The target is a Nudix hydrolase domain-containing protein from Eurotiales fungi, possibly a single domain of it. The site spans a helical patch (E54, S55, V58, I62), strand residues C69, D70, L71 and V123, and loop residues including S68, L72, P73 and E128, numbered along the sequence below.

Target sequence: MHTDKLLTFSDQFVISCGTISVDIPKQKVLLLHSHDRGVVVLPKGRKNRGESLESAAVRETIEETGYSCDLLPHMAPVKAPLSSHADQSDVPPSDGPHTEPIAVQQWVYPDGVRKLIFWFLGVADSTETPNVPVEDGEVFEARWHSFGEAGQELSFPEDRMLVEKAVEIVQTLGA

Starting nanobody: QVQLVESGGGLVQPGRSLRLSCAASGYILEYGTVAWYRQAPGKQRELVASIRTDGVLKYADSVKGRFTISRDNGKNTVYLQMNSLKPEDTAVYYCNVGRGLYWGQGTQVTVSS

Predicted complex (target, then binder):
Amino acid sequence: MHTDKLLTFSDQFVISCGTISVDIPKQKVLLLHSHDRGVVVLPKGRKNRGESLESAAVRETIEETGYSCDLLPHMAPVKAPLSSHADQSDVPPSDGPHTEPIAVQQWVYPDGVRKLIFWFLGVADSTETPNVPVEDGEVFEARWHSFGEAGQELSFPEDRMLVEKAVEIVQTLGA
Amino acid sequence: QVQLVESGGGLVQPGRSLRLSCAASGYILEYGTVAWYRQAPGKQRELVASIRTDGVLKYADSVKGRFTISRDNGKNTVYLQMNSLKPEDTAVYYCNVGRGLYWGQGTQVTVSS
């Protein structure tokens, strides 16, 4: 097998960011019910120019669900190195919790445009009153679901895989 | 490794001011709820002030109007400006991020006449 290289210029891709946001004490995950589309999905949206991936993931979750969410530090294995400027000793940095994306998902539209979706773990409090429930032209209803019921509620298999991975990571933190 | 280091505590007279700082590494404070808690001897740790990722501020009733929480994202640092200090503000002050996930070691504030 040889390296398969793909180049996509800026007019042929978009970057989106989203979260799998959980209430750890309540063992619930935050999902969006789209009445217009008849689907249940995870919160996500497009990154603005000059915005970090992390900022976009948090902002889109707040905007779409109305819940304040934090990025959740976790121990999932990652290929991302520690900062090249962080090691100021001869001792290698120890593995520790991080907030790197747990997944990148790609959609390829019929016109060849690619959407890259970076998925982060988040935490939120299901008992808070949501602040901003609705965005332009689209009606979402944010609902909390138990970890066990979320898979049945989600409309797409990739979203089910994302939630399953998130639950696995969260439950390992509790061990 | 997430590390929170508090500073700025000390011994002060009633009515004076202190500014506490909490510098974070291993976590970008912009992406988390940041908070100050305090614990007086023999008492439970209590929330003093917090700032959520959506910008909502919360203060304990006992400190409203006297304390101000703020965040400098460029320095990855959270502050607690404490004005009009009273003896009942005497406690160890802890910085917290991630809704209780990470805690600093604390800084002592003592207010005595």

Nanobody numbering is also sequential. From CDR1, Y27, Y31 and T33 hydrogen-bond to the target's D70–L71 stretch, with Y31 also resting on the helical patch. From CDR2, R52, T53 and D54 gather around target S68. From CDR3, R99 pairs with target D70 and E128, and Y102 lies against target P73.

All structures and effects on binding here are computed, not measured, and may be mistaken. Edits are made in the nanobody, and each mutant is compared with the reference, the best design so far.

## Mutant 1: R52G

R52 in CDR2 rests against target S68 and forms a salt bridge with target E128. R52G removes the side chain.

The mutant scores below the reference. G52 only grazes S68, and the salt bridge is gone. Binder T53 gains contact with target V58 but loses its backbone hydrogen bond to S68, and binder D54 leaves S68. The arginine probably both supplies a charge partner and helps seat the loop.

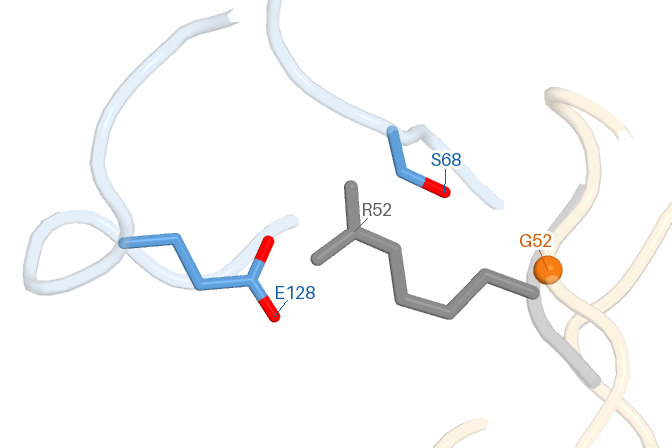
R52G beside target S68 and E128, with the old side chain in gray, the new in orange and target residues in blue. Throughout, dashed lines are the polar contacts of just the one model drawn; the text counts only contacts that most of the models share.

## Mutant 2: G32W

G32 in CDR1 makes only glancing contact with target D70. G32W puts the largest side chain in its place.

The predicted loss is large, and the mutant cannot be placed on the target with confidence. Position 32 lies between binder Y31 and T33, which both bond to the target strand, so an indole may crowd that close approach.

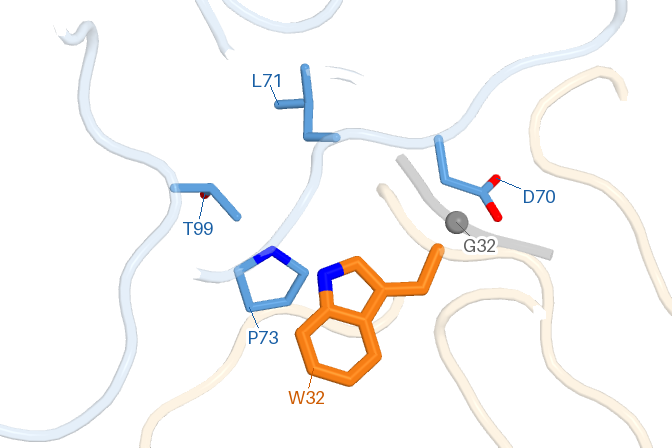
G32W with target D70, L71, P73 and T99.

## Mutant 3: D54R

D54 in CDR2 lies against target I62 and S68. D54R lengthens the side chain and reverses its charge.

Predicted affinity falls sharply, and no reliable binding arrangement emerges. Either the added length or a second positive charge near binder R52 could be responsible; the edit does not separate them.

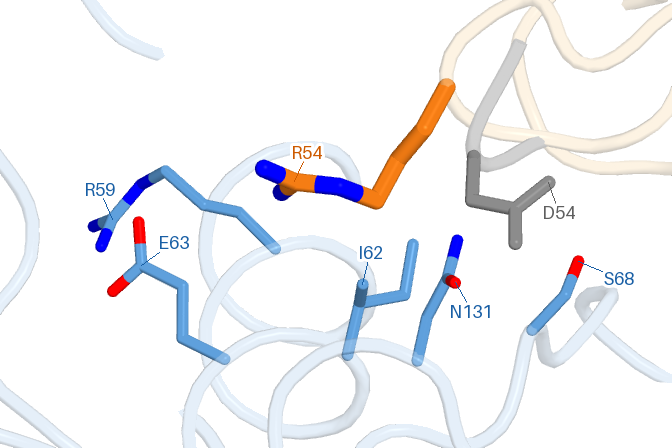
D54R laid onto the earlier design's pose, with target R59, I62, E63, S68 and N131.

## Mutant 4: R52S

R52S replaces the CDR2 arginine, which touches target S68 and pairs with target E128, with a short polar residue.

By the score, the mutant is inferior. S52 hardly reaches S68 and has no salt bridge. Binder T53 picks up target V58 but loses both backbone and side-chain hydrogen bonds to S68, and binder D54 loses that contact too. A small hydroxyl apparently cannot stand in for arginine's reach and charge.

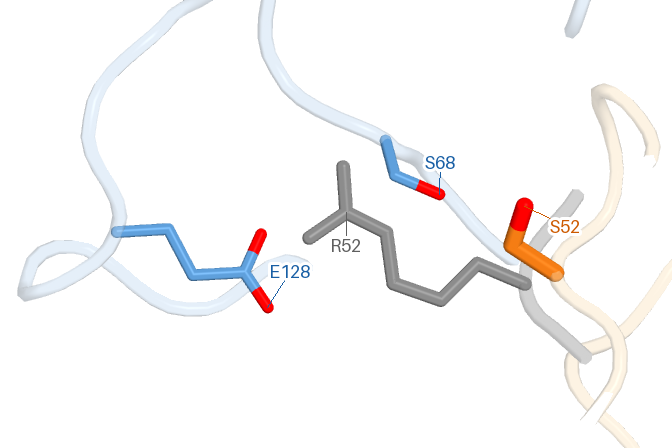
R52S with target S68 and E128.

## Mutant 5: L101R

L101 in CDR3 brushes target L72 and P73. L101R trades a hydrophobic side chain for a long, positive one.

The result is a predicted loss. R101 touches target L173 and hydrogen-bonds to its backbone, while binder V2 gains target P73 and P97, and binder R99 gains target V123. In CDR2, however, T53 loses its backbone bond to target S68, and D54 leaves target I62 and S68. The nanobody may be tilting toward the new contacts at CDR2's expense.

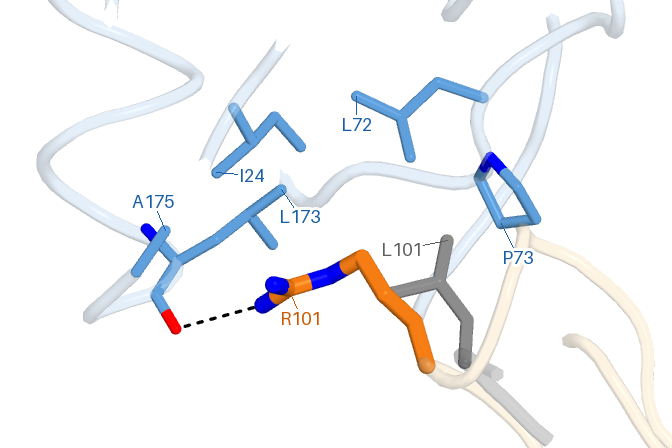
L101R with target I24, L72, P73, L173 and A175.

## Mutant 6: G98K

G98 in CDR3 sits just within reach of target D70. G98K introduces a long, flexible amine.

This mutant scores far below the reference, with no trustworthy model of the complex. A nearby acid is not enough to make lysine suitable. Binder R99 already pairs with D70, and target L72 and P73 may offer poor surroundings for a long, charged side chain.

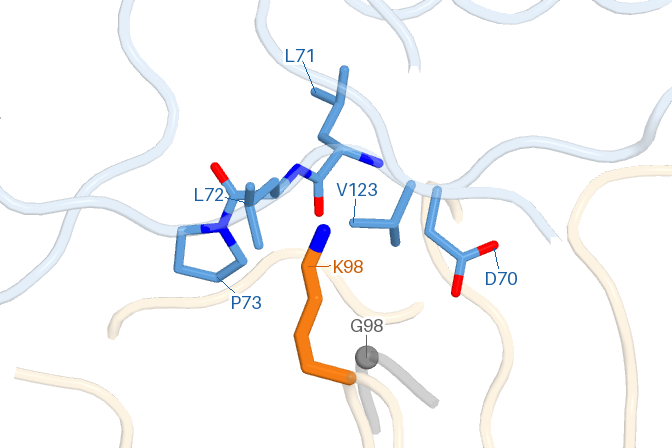
G98K laid onto the earlier design's pose, with target D70, L71, L72, P73 and V123.

## Mutant 7: I28T

I28 in CDR1 has no consistent contact with the target. I28T keeps the branched shape but makes it smaller and polar.

Predicted affinity rises, and I28T is carried forward in the reference. T28 also stays clear of the target, and the only addition is binder T53 settling against target C69. The contacts do not really explain the gain; an indirect effect on CDR1's shape is possible.

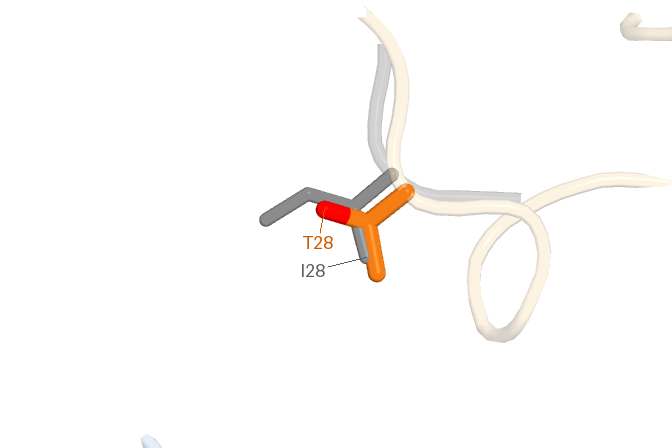
I28T, with no target residue close enough to be drawn.

## Mutant 8: R52T

R52 still meets target S68 and E128 in the new reference. R52T substitutes a short, branched alcohol.

The mutant is much inferior by the score. T52 scarcely touches S68, and the salt bridge disappears. Binder T53 loses its hydrogen bonds to S68 and its packing on target C69. New contacts with target V58, P97 and V123 do not compensate, again suggesting that arginine helps hold CDR2 in place.

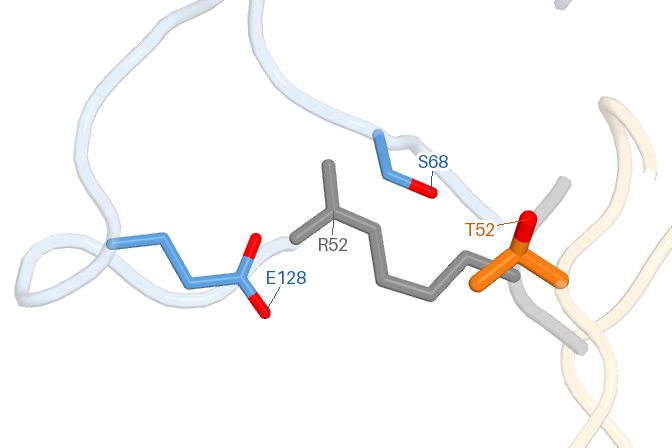
R52T with target S68 and E128.

## Mutant 9: R99G

R99 in CDR3 lies along target D70, forms salt bridges with it and target E128, and hydrogen-bonds to the backbone of target S68. R99G deletes this side chain.

Predicted affinity falls steeply, and the model no longer settles on a convincing pose. The likely reason is that this one arginine ties together both acids and the S68 loop.

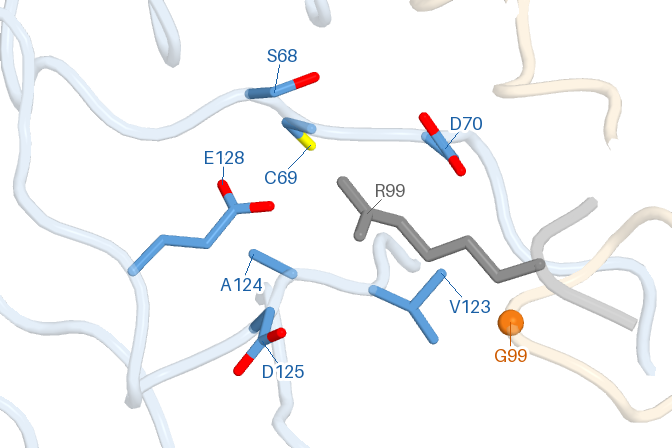
R99G with target S68, D70, V123 and E128 among the surrounding residues.

## Mutant 10: Y27M

Y27 in CDR1 rests on target P73 and T99 and hydrogen-bonds to the backbone of target L71. Y27M offers a flexible hydrophobic chain instead.

A large predicted loss follows, and the nanobody's placement becomes uncertain. Methionine has neither the hydroxyl for the backbone bond nor a flat ring to lay against proline. Either or both may matter.

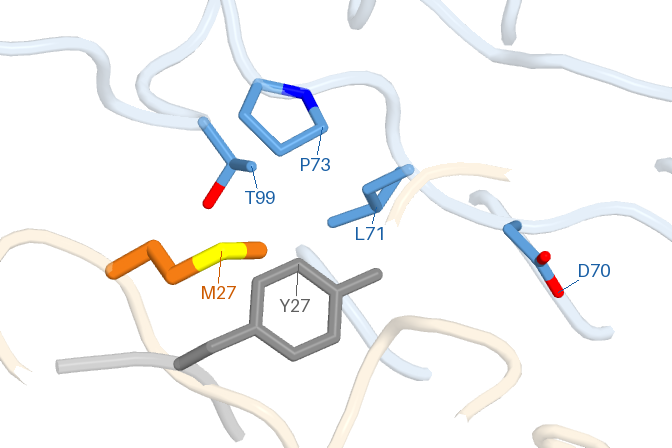
Y27M with target D70, L71, P73 and T99.

## Mutant 11: G98F

G98F places an aromatic ring at the CDR3 glycine that skims target D70.

The mutant scores below the reference. F98 spreads over target D70, L71, L72 and P73, but binder R99 no longer packs against D70, and binder T53 loses its backbone bond to target S68. The ring seems to win its contacts by disturbing existing ones.

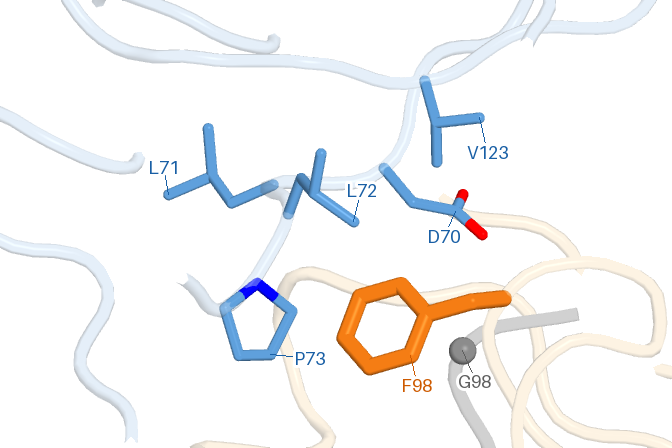
G98F with target D70, L71, L72, P73 and V123.

## Mutant 12: L101E

In the current reference, L101 in CDR3 leans on target P73. L101E puts an acid there.

The predicted loss is severe. E101 only skirts target I24 and L72. Binder V2 gains target P73 and P97 and binder Y27 gains target L71, but binder T53 loses its backbone bond to target S68. Since both charge signs have fared worse than leucine, this hydrophobic edge probably prefers a nonpolar neighbor.

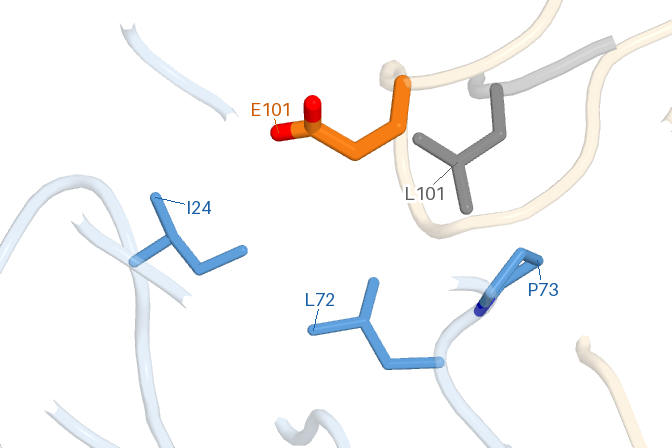
L101E with target I24, L72 and P73.

## Mutant 13: R99I

R99I exchanges the arginine that links target S68, D70 and E128 for a branched hydrocarbon.

It scores well below the reference. I99 packs against target D70 and V123, and binder V2 reaches target P97, but the salt bridges and hydrogen bond from position 99 vanish. Binder R52 also loses contact with S68, and binder T53 its backbone bond there. Bulk alone apparently cannot replace charge pairing between these acids.

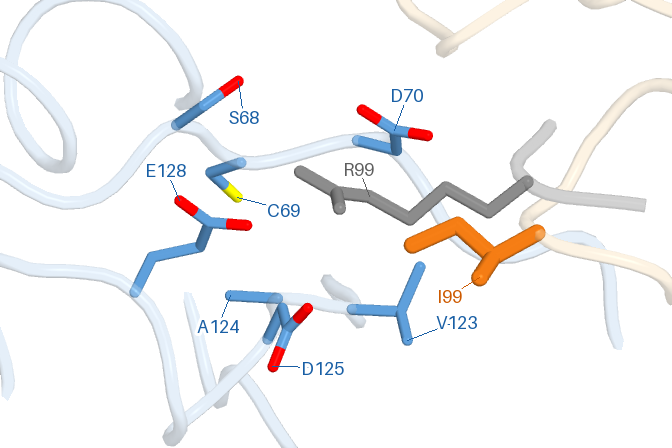
R99I with target S68, D70, V123 and E128 among the surrounding residues.

## Mutant 14: Y102W

Y102 in CDR3 sits against target P73. Y102W enlarges the aromatic ring.

Predicted affinity is essentially unchanged, and the reference keeps Y102. W102 hydrogen-bonds to the P73 backbone and touches target P73, P97 and L173, while binder Q1 and V2 gain contacts around target G96, P97 and P73. Meanwhile, binder T53 leaves target C69, and binder D54 leaves target I62 and S68. Gains at one end of the site appear to cancel losses at the other.

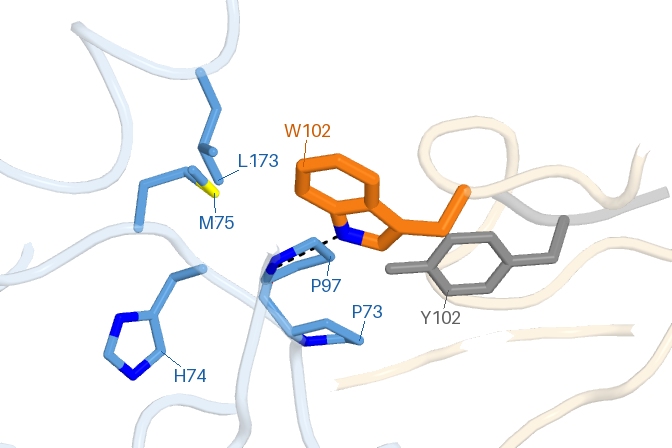
Y102W with target P73, H74, M75, P97 and L173.

## Mutant 15: G98V

G98V gives the CDR3 glycine at the fringe of target D70 a small, branched hydrophobic side chain.

The predicted gain is large, and the reference becomes I28T + G98V. V98 nestles against target P73, binder Y27 now packs on target L71, and no other contact is lost. Valine probably fills a small gap without displacing its neighbors, and may also stiffen the loop.

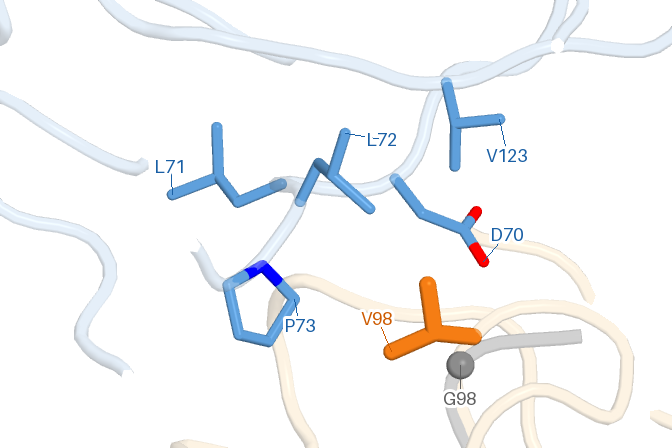
G98V with target D70, L71, L72, P73 and V123.

## Mutant 16: R52T

R52T is now made alongside V98, where R52 still contacts target S68 and pairs with target E128.

By the score, it is inferior to the reference. T52 packs against S68, and binder D54 and R99 form new hydrogen bonds to that serine. Yet the salt bridge from position 52 is gone, along with binder T53's bonds to S68 and D54's packing there. The rearranged bonds seem only a partial substitute.

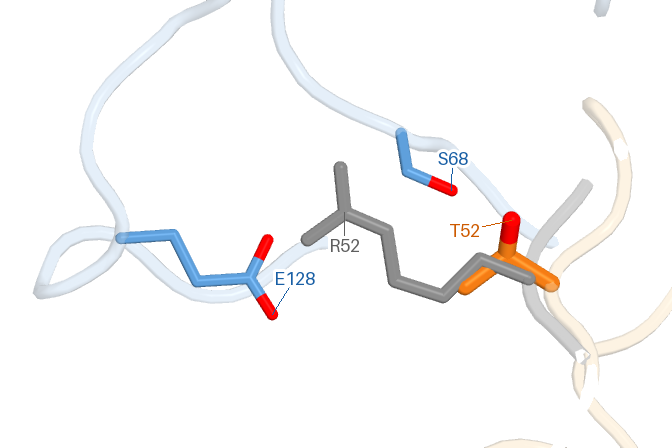
R52T with target S68 and E128.

## Mutant 17: R99G

R99G is also made with V98 present, removing the side chain that engages target S68, D70 and E128.

Predicted affinity falls a long way. This time there is a modelled pose, in which G99 just grazes D70 and binder V98 moves against it. Binder R52 loses its own salt bridge to E128, and binder T53 its hydrogen bonds to S68. R99 thus appears to support the CDR2 contacts as well as its own.

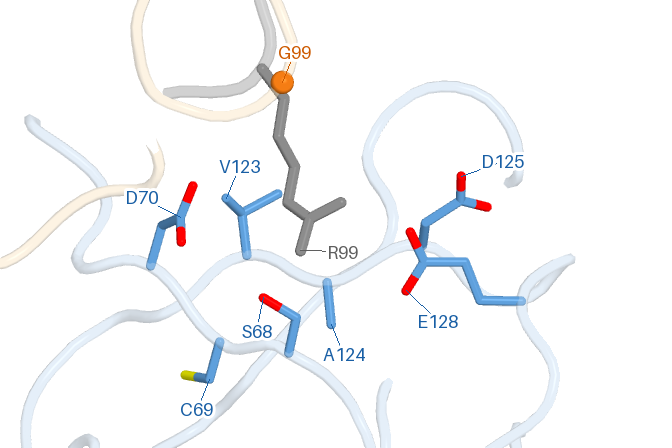
R99G with target S68, D70, V123 and E128 among the surrounding residues.

## Mutant 18: V98Y

V98 in CDR3 packs against target P73. V98Y replaces it with a large phenolic ring.

The mutant scores far below the reference. Y98 covers target D70, L71, L72 and P73, and binder R99 adds a hydrogen bond to target S68, but binder Y27 no longer packs on L71. As with phenylalanine, broader contact does not help, probably because the space suits something smaller.

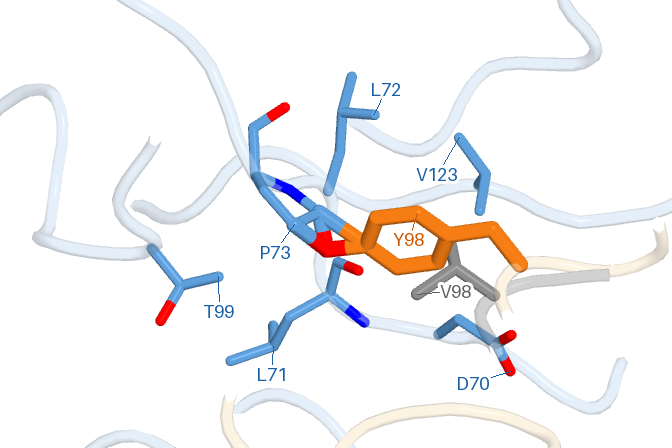
V98Y with target D70, L71, L72, P73 and T99.

## What the target wants

The best design overall is I28T + G98V, which scores far above the starting nanobody and has a confidently predicted interface.

Final nanobody: QVQLVESGGGLVQPGRSLRLSCAASGYTLEYGTVAWYRQAPGKQRELVASIRTDGVLKYADSVKGRFTISRDNGKNTVYLQMNSLKPEDTAVYYCNVVRGLYWGQGTQVTVSS

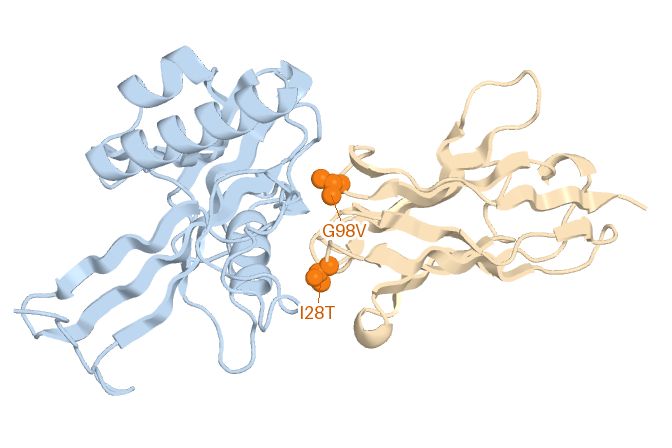
The final complex, with the target in pale blue, the binder in pale orange and the side chains changed from the start as orange spheres.

The predictions favor a binder that follows the target from S68 to P73, meeting polar chemistry at one end and hydrophobic chemistry at the other. At the polar end they favor arginine at binder positions 99 and 52, pairing with target E128 and, from 99, with target D70. Binder Y31, T33 and T53 supply hydrogen bonds along this stretch, though their importance is inferred from contacts alone.

Around target L71, L72 and P73, the predictions favor tyrosine at binder position 27, a compact hydrophobic residue such as valine at 98, leucine at 101, and either tyrosine or tryptophan at 102. Threonine at 28 is favored for reasons the contacts leave unclear.

They disfavor shortening either arginine, tryptophan at binder position 32, arginine at 54, lysine or an aromatic ring at 98, and charge at 101. Extra contacts repeatedly bring no predicted benefit when they come with a looser hold on target S68.